Interviewer: The target is the preprotein translocase subunit TatB from a Nitrososphaerota archaeon, or possibly one domain of it: MSKEIEISNEEITELETNSSSIDMEGEVCPYPQIIAREELKKIEPGGIVIIKTDHVMATKAVPQSVIEEISKYGIWKSGAGQYKIVLWKKSK

The starting design is a minibinder of 73 residues: SNDYEDRRFLIDFYYGARRFLPRNYGKLSKKDRESVRAYIFLLKRAIRQKDYDMGLILARSFINQFRELIEQQ

Modelled complex:
């Protein structure tokens, strides 16, 4: 079953206000996956990691690489080649 | 899986990735070639550091990213 949700412009602004994002623009896979994994280890259960990328394949690869560590994920698309991957860490 | 089995799998995978690059060079974009080189380096590092969880994540990510090309082999 898919855990993906669509993130609106209003939602992403609010999410970024309450969490920090990591800028991975210009990075090739698998570097965004590595950073996502490491950041998920650092945050509290139920916390949020946001990864910024300009590589559309990362919007699939990053959630897949950490699927067992997250309860859901969301993709925001700028329409101009920028993407934000929002990862919710499992609460446990 | 245990560390011995994971390490053996990852060593074999690392050498497979090393062969994948020249075998598919002309079929890979410049960015995809850079990505394959990153995988090769990071797999070697994970093996050297005995971080087999990271190594397995890399291997699965590689397969997912290059699935179509791997299936053409």
């Amino acid at each position: 079953m898919s855990k993906e949700i669509e993130i609106s412009n209003e939602e992403i602004t609010e999410l970024e206000t309450n969490s920090s994002s990591i800028d991975m623009e210009g990075e090739v896979c698998p570097y965004p996956q590595i950073i996502a994994r490491e950041e998920l280890k650092k945050i509290e259960p139920g916390g949020i990691v946001i990864i910024k990328t300009d590589h559309v394949m990362a919007t699939k690869a990053v959630p897949q690489s950490v699927i067992e560590e997250i309860s859901k994920y969301g993709i925001w698309k700028s329409g101009a080649g920028q993407y934000k991957i929002v990862l919710w860490k499992k609460s446990k | 899986s245990n560390d011995y089995e994971d390490r053996r799998f990852l060593i074999d995978f690392y050498y497979g990735a090393r062969r994948f690059l020249p075998r598919n060079y002309g079929k890979l974009s410049k960015k995809d070639r850079e990505s394959v080189r990153a995988y090769i380096f990071l797999l070697k590092r994970a093996i050297r550091q005995k971080d087999y969880d990271m190594g397995l994540i890399l291997a699965r990510s590689f397969i997912n990213q290059f699935r179509e090309l791997i299936e053409q082999q």

Where do they meet?

Designer: Every structure and binding outcome here is computed, not measured. The site combines target loop residues V28, C29, P30 and H55 with a helical surface including Y31, Q33, I34 and R37. From binder helix 2, E34 and S35 rest on target V28, A38 on Y31, Y39 on C29 and P30, and L42 on P30, Y31 and I34. From binder helix 3, M54 meets target I34 and R37, I57 meets R37, L58 covers P30, and S61 hydrogen-bonds to Q33. Each mutant is built from and compared with the template, the best design so far.

Interviewer: Is the Y39I mutant predicted to bind the target worse?

Designer: Yes, far worse. The binder's tyrosine lies against target C29 and P30, and with isoleucine no reliable complex emerges. A shorter, branched side chain probably cannot cover that loop as the ring does. Tyrosine stays.

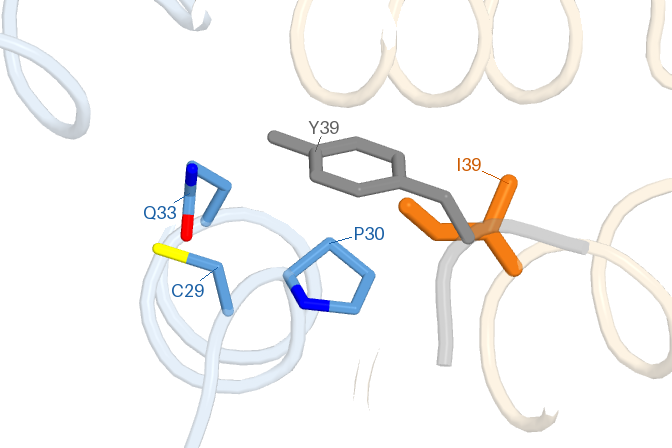
Y39I near target C29, P30 and Q33, with the old side chain gray, the new one orange and target residues blue. These views use one predicted model apiece and draw its polar contacts as dashes; some don't hold up in repeat predictions, and the text doesn't count them.

Interviewer: Does K31R sacrifice predicted binding strength?

Designer: No, predicted strength improves. The lysine in binder helix 2 only grazes target V28. Arginine packs against target V28 and H55, hydrogen-bonds to the backbone of E27 and forms a salt bridge with D54. Its broader tip seems to engage these loops more fully, although binder E34 loosens its hold on target V28. This mutant becomes the template.

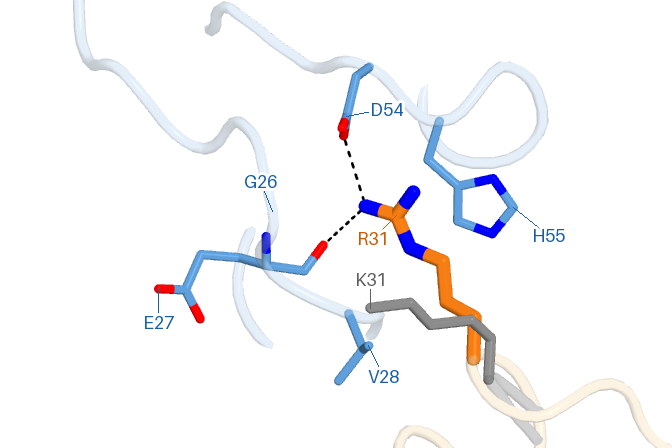
K31R beside target E27, V28, D54 and H55.

Interviewer: Does E34D+F41E make the modelled association less stable?

Designer: No, modelled stability is about the same. Both acids at binder position 34 merely brush target V28. Binder F41 skims target Y31, while its replacement has no lasting contact. Both helix 2 positions look peripheral, and the template is unchanged.

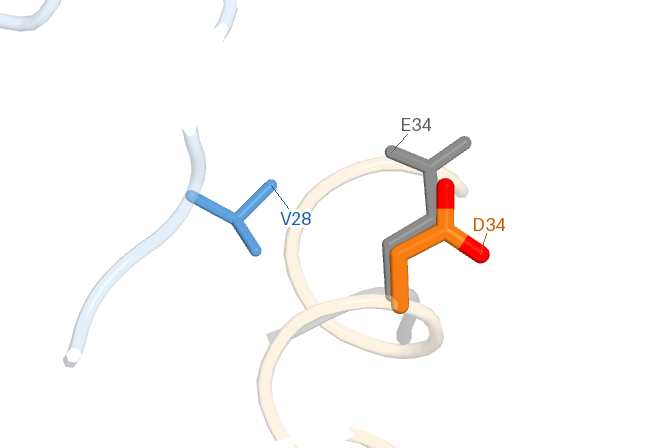
E34D beside target V28.

Interviewer: Is the A38F mutant expected to bind worse?

Designer: Yes, much worse. The alanine in binder helix 2 sits directly against target Y31, and the mutant has no convincing placement on the target. I infer that there is room for a methyl group but not a ring. Alanine is kept.

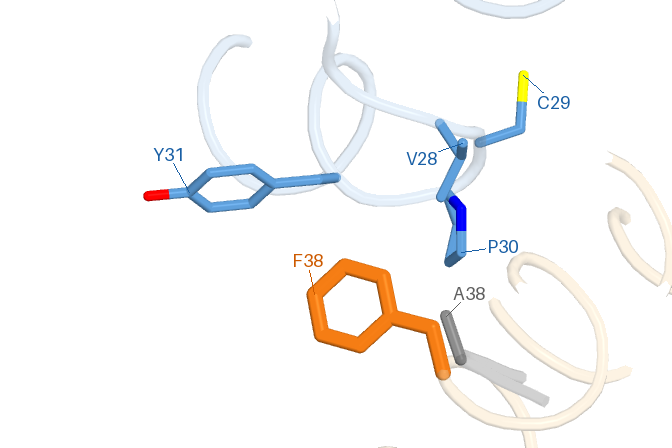
A38F with target V28, C29, P30 and Y31.

Interviewer: Does Y39I+I57R give up computed binding strength?

Designer: Yes, a great deal. In the template, binder Y39 rests on target P30 and binder I57 on target R37, but the mutant yields no dependable arrangement. The new arginine might repel target R37. However, Y39I alone already has this effect, so the arginine cannot be judged. Neither edit is kept.

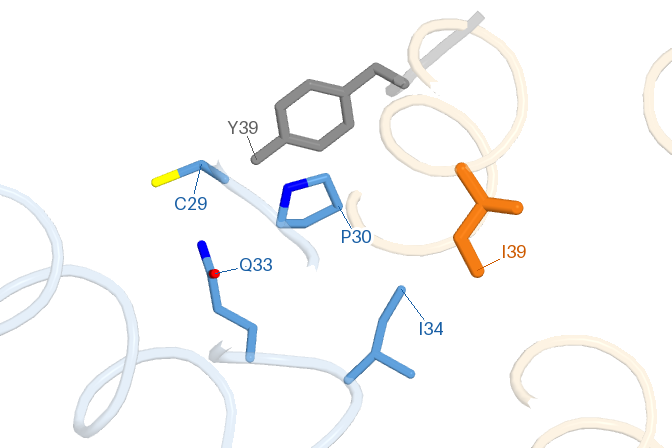
Y39I from the double mutant, near target C29, P30, Q33 and I34.

Interviewer: Is E34K+Q49K predicted to destabilize the association?

Designer: No, predicted stability hardly changes. Lysine at binder position 34 packs against target V28, which the glutamate scarcely reaches, yet that brings no evident benefit. Binder position 49, further along helix 2, has no consistent target contact with either side chain. The template stands.

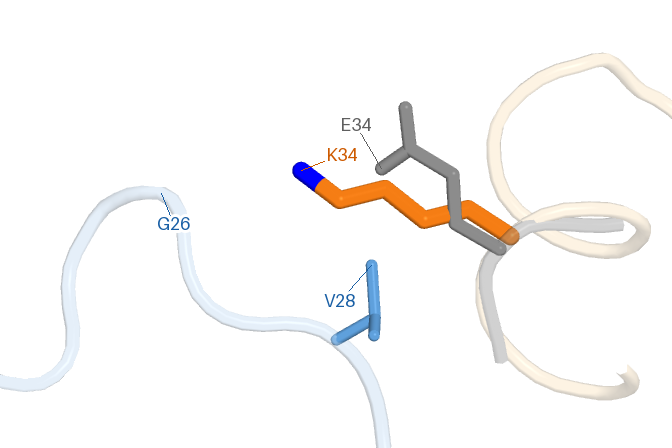
E34K from the double mutant, beside target G26 and V28.

Interviewer: Should we expect the S35F mutant to bind worse?

Designer: Yes, the prediction is far worse. The serine in binder helix 2 nestles against target V28 and hydrogen-bonds to the backbone of C29. With phenylalanine, no trustworthy complex appears. The lost hydroxyl, the added bulk or both could be responsible, and serine remains.

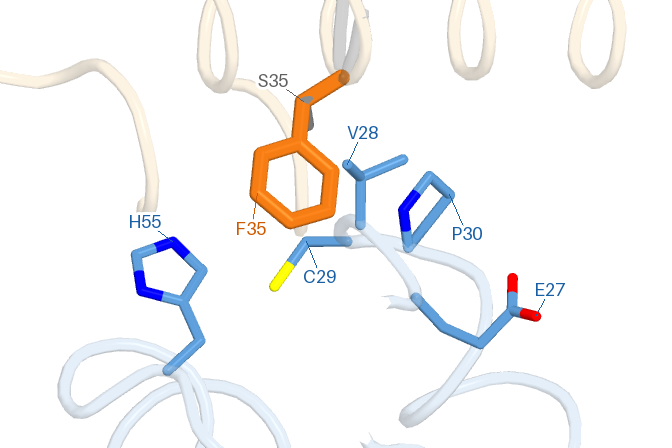
S35F laid onto the template's pose, with target E27, V28, C29, P30 and H55.

Interviewer: Does E34K by itself sacrifice predicted strength?

Designer: No, predicted strength is preserved. The binder's lysine again turns a glancing touch on target V28 into packing. Since reversing the charge matters so little, this position probably contributes little electrostatically. The template keeps its glutamate.

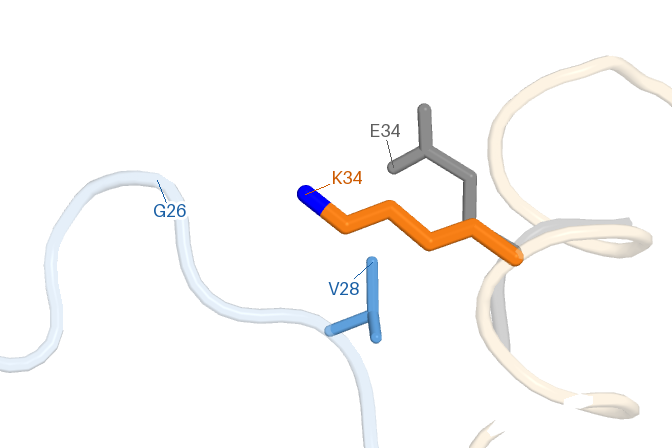
E34K alone, beside target G26 and V28.

Interviewer: Does A38Q+M54R make the computed association less stable?

Designer: Yes, computed stability falls sharply. Binder A38 originally meets target Y31, and binder M54 lies across target I34 and R37. The mutant has no credible docking. Glutamine may crowd a tight spot, as phenylalanine seems to, and arginine may repel target R37, but the two effects cannot be separated. Both edits are dropped.

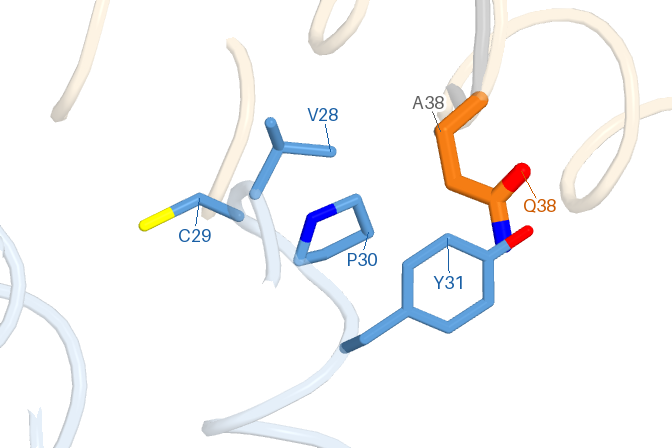
A38Q laid onto the template's pose, with target V28, C29, P30 and Y31.

Interviewer: Is the R31A+Q65W mutant predicted to bind worse?

Designer: Yes, far worse. Alanine loses the arginine's bonds to target E27 and D54 and only brushes V28 and H55. The tryptophan in binder helix 3 packs against target C29 and M57, which glutamine hardly reaches.

Other contacts shift too. Binder E34 and E68 gain packing on target V28 and M57, respectively, and binder Y39 hydrogen-bonds to target Q33. Meanwhile binder L42, M54 and L58 lose target I34, R37 and P30, respectively. The new contacts apparently cannot replace the old, though neither edit can be blamed alone. The template is retained.

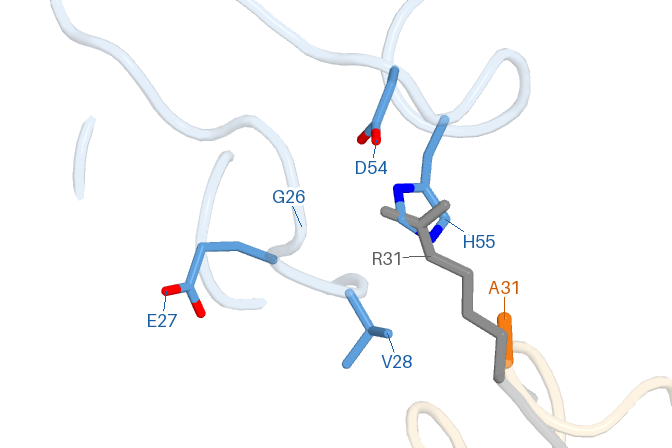
R31A near target E27, V28, D54 and H55.

Interviewer: Does Y52F cost any modelled binding strength?

Designer: No, modelled strength is about equal. Neither ring at this position in binder helix 3 makes a lasting target contact, so the hydroxyl presumably matters little to the interface. The edit is not carried forward.

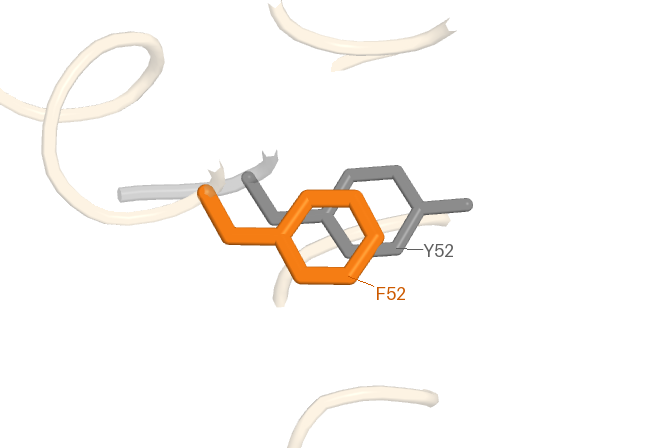
Y52F, with no target residue close enough to be drawn.

Interviewer: Does I57F make the predicted association less stable?

Designer: No, it is predicted to be far more stable. Isoleucine in binder helix 3 packs only against target R37, whereas phenylalanine reaches Q33, I34, R37 and S65. Binder L58 also picks up target I34, while binder S35, L42 and M54 lose their packing on target V28, I34 and R37, respectively. The broad ring seems to cover this helical surface well enough to outweigh those losses. This mutant is the new template.

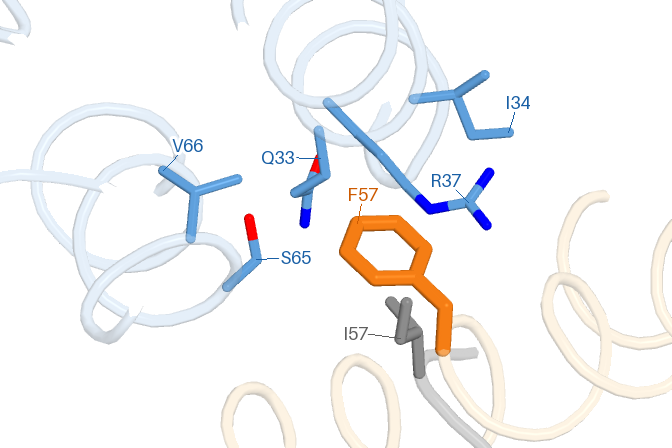
I57F among target Q33, I34, R37, S65 and V66.

Interviewer: Is the F57Q mutant expected to bind worse?

Designer: Yes, much worse. Glutamine hydrogen-bonds to target R37 and lies against it, but gives up the ring's contacts with Q33, I34 and S65. Binder L58 also loses target I34, although binder R31 and S35 gain packing on target V28. The polar link appears a poor substitute for broad coverage, so phenylalanine stays.

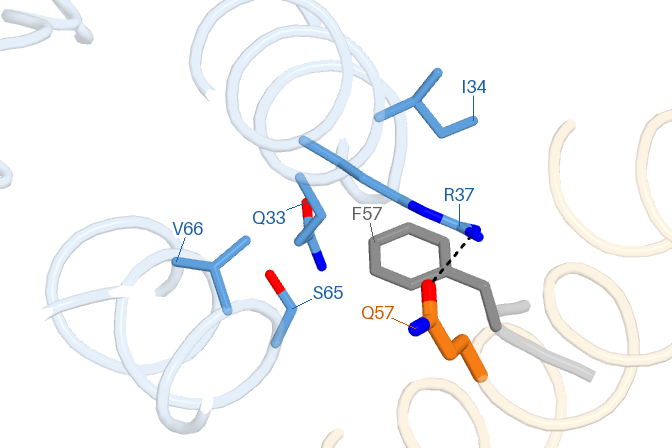
F57Q among target Q33, I34, R37, S65 and V66.

Interviewer: Does L58Y sacrifice computed strength?

Designer: Yes, the computed loss is large. The leucine in binder helix 3 spans target P30 and I34, while tyrosine retains only I34. Binder R31 loses its hydrogen bond to target E27, binder M54 slides from target I34 to R37, and binder R60 approaches the similarly charged target R37. Binder Y39 does gain target C29, but the larger side chain probably nudges the interface out of alignment. Leucine is kept.

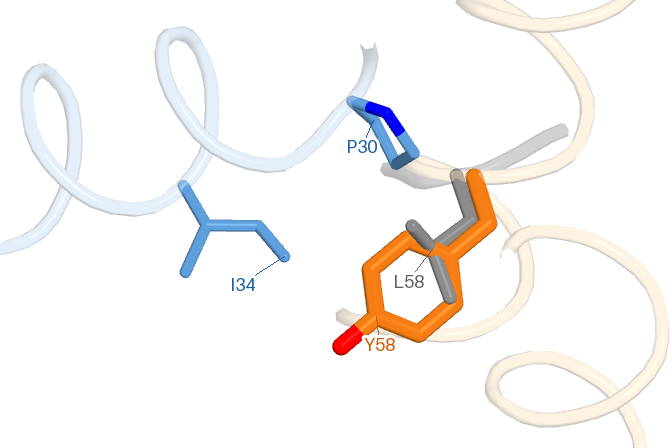
L58Y beside target P30 and I34.

Interviewer: Does F57Y destabilize the modelled association?

Designer: Yes, modelled stability drops steeply. Tyrosine keeps the ring's packing on target Q33, I34, R37 and S65, and adds hydrogen bonds to S65 and the backbone of Q33. The contacts do not explain the result. Perhaps stripping water from the hydroxyl costs more than those bonds return. The template keeps phenylalanine.

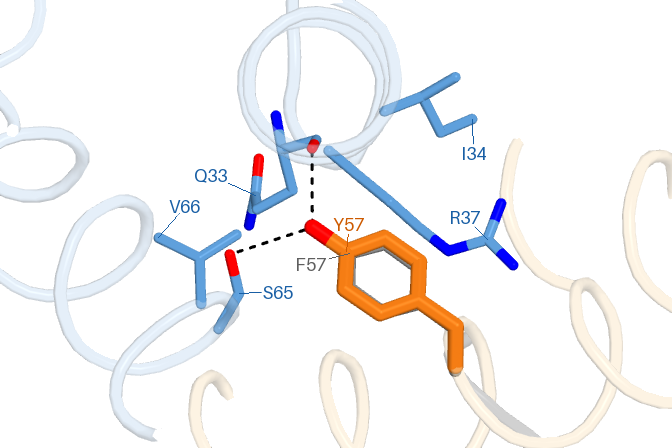
F57Y among target Q33, I34, R37, S65 and V66.

Interviewer: Is the E34A mutant predicted to bind worse?

Designer: No, about equally. Alanine, like glutamate, only grazes target V28. Binder R31 swaps its hydrogen bond from the backbone of target E27 to target H55. This again suggests that binder position 34 is tolerant, and the template stays as it is.

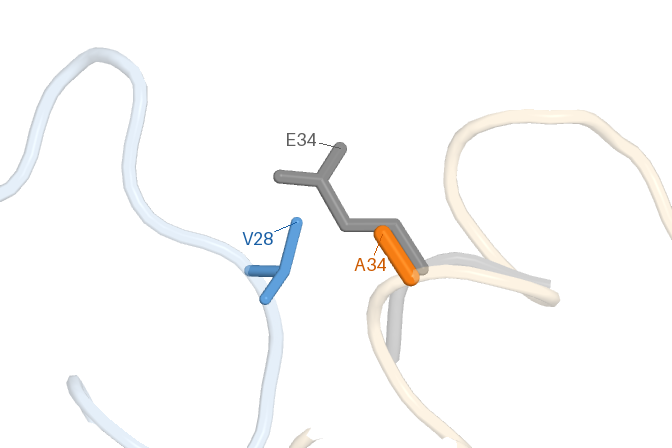
E34A beside target V28.

Interviewer: Does R31L+S61N sacrifice predicted binding strength?

Designer: No, predicted strength improves. Leucine keeps the arginine's packing on target H55 but loses the hydrogen bond to E27 and the salt bridge with D54. In binder helix 3, asparagine gives up the serine's hydrogen bond to target Q33 and only skims target Q33, A61 and S65. These contacts do not account for the gain, and neither edit can take the credit alone. Both enter the template.

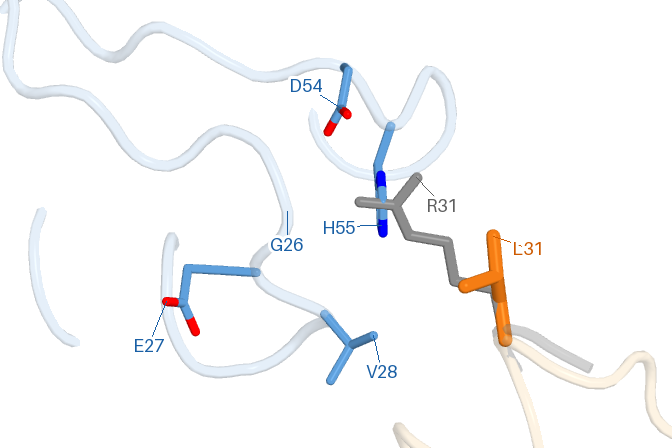
R31L near target E27, V28, D54 and H55.

Interviewer: Does L42F+M54Q make the computed association less stable?

Designer: Yes, computed stability declines. Phenylalanine in binder helix 2 keeps the leucine's contacts with target P30 and Y31 and adds I34. Glutamine trades the methionine's packing on target I34 for a hydrogen bond to R37, and binder A38 loses target Y31. The ring may lift helix 2 away, or the methionine's nonpolar contact may be missed. Neither edit is adopted.

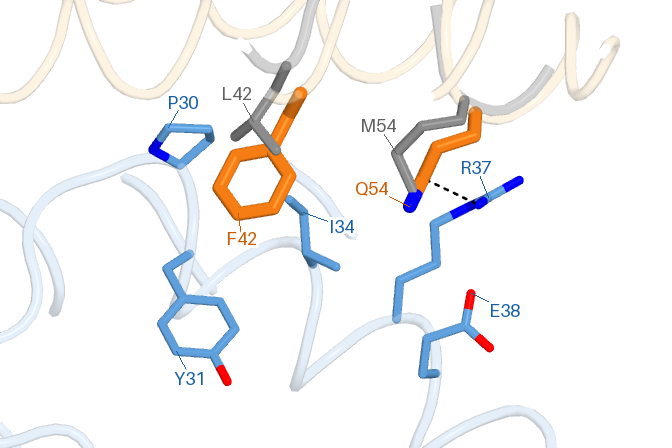
L42F+M54Q with target P30, Y31, I34, R37 and E38.

Interviewer: Which design ranks highest overall?

Designer: The one that differs from the start by K31L+I57F+S61N. It is predicted to bind far better than the starting design, and its interface is modelled with confidence. Its sequence is: SNDYEDRRFLIDFYYGARRFLPRNYGKLSKLDRESVRAYIFLLKRAIRQKDYDMGLFLARNFINQFRELIEQQ

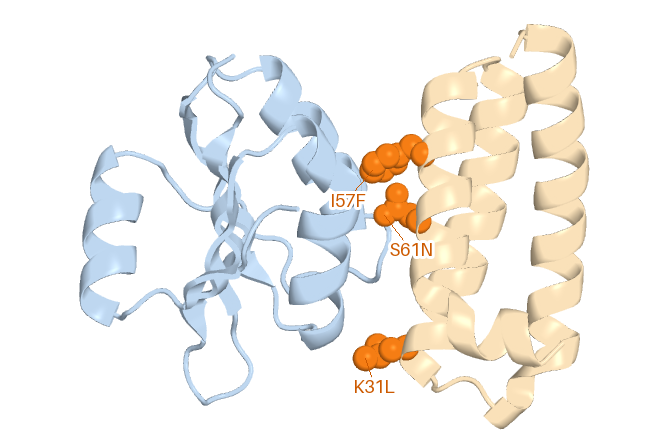
The whole final complex, with the target pale blue, the binder pale orange and the side chains changed by K31L+I57F+S61N as orange spheres.

Interviewer: What does this target want from a binder?

Designer: The predictions favor close, largely nonpolar packing. The clearest preference is for phenylalanine at binder position 57, lying across target Q33, I34, R37 and S65. Binder Y39, L42 and L58 surround target P30, and binder M54 covers target I34. Small side chains are favored where helix 2 approaches closely: binder S35 for its hydrogen bond to the backbone of target C29, and binder A38 against target Y31. At binder position 31, the favored designs share packing on target H55, through arginine or through leucine paired with S61N, so the salt bridge appears optional.

The predictions argue against bulky rings at binder positions 35 and 38, isoleucine at 39, glutamine or tyrosine at 57, and tyrosine at 58. Polar replacements at binder position 54 and alanine at 31 also fare poorly, though only alongside other edits. Binder positions 34, 41, 49 and 52 tolerate the substitutions tried. On this surface, the predictions seem to favor a side chain that fits over one that simply adds hydrogen bonds.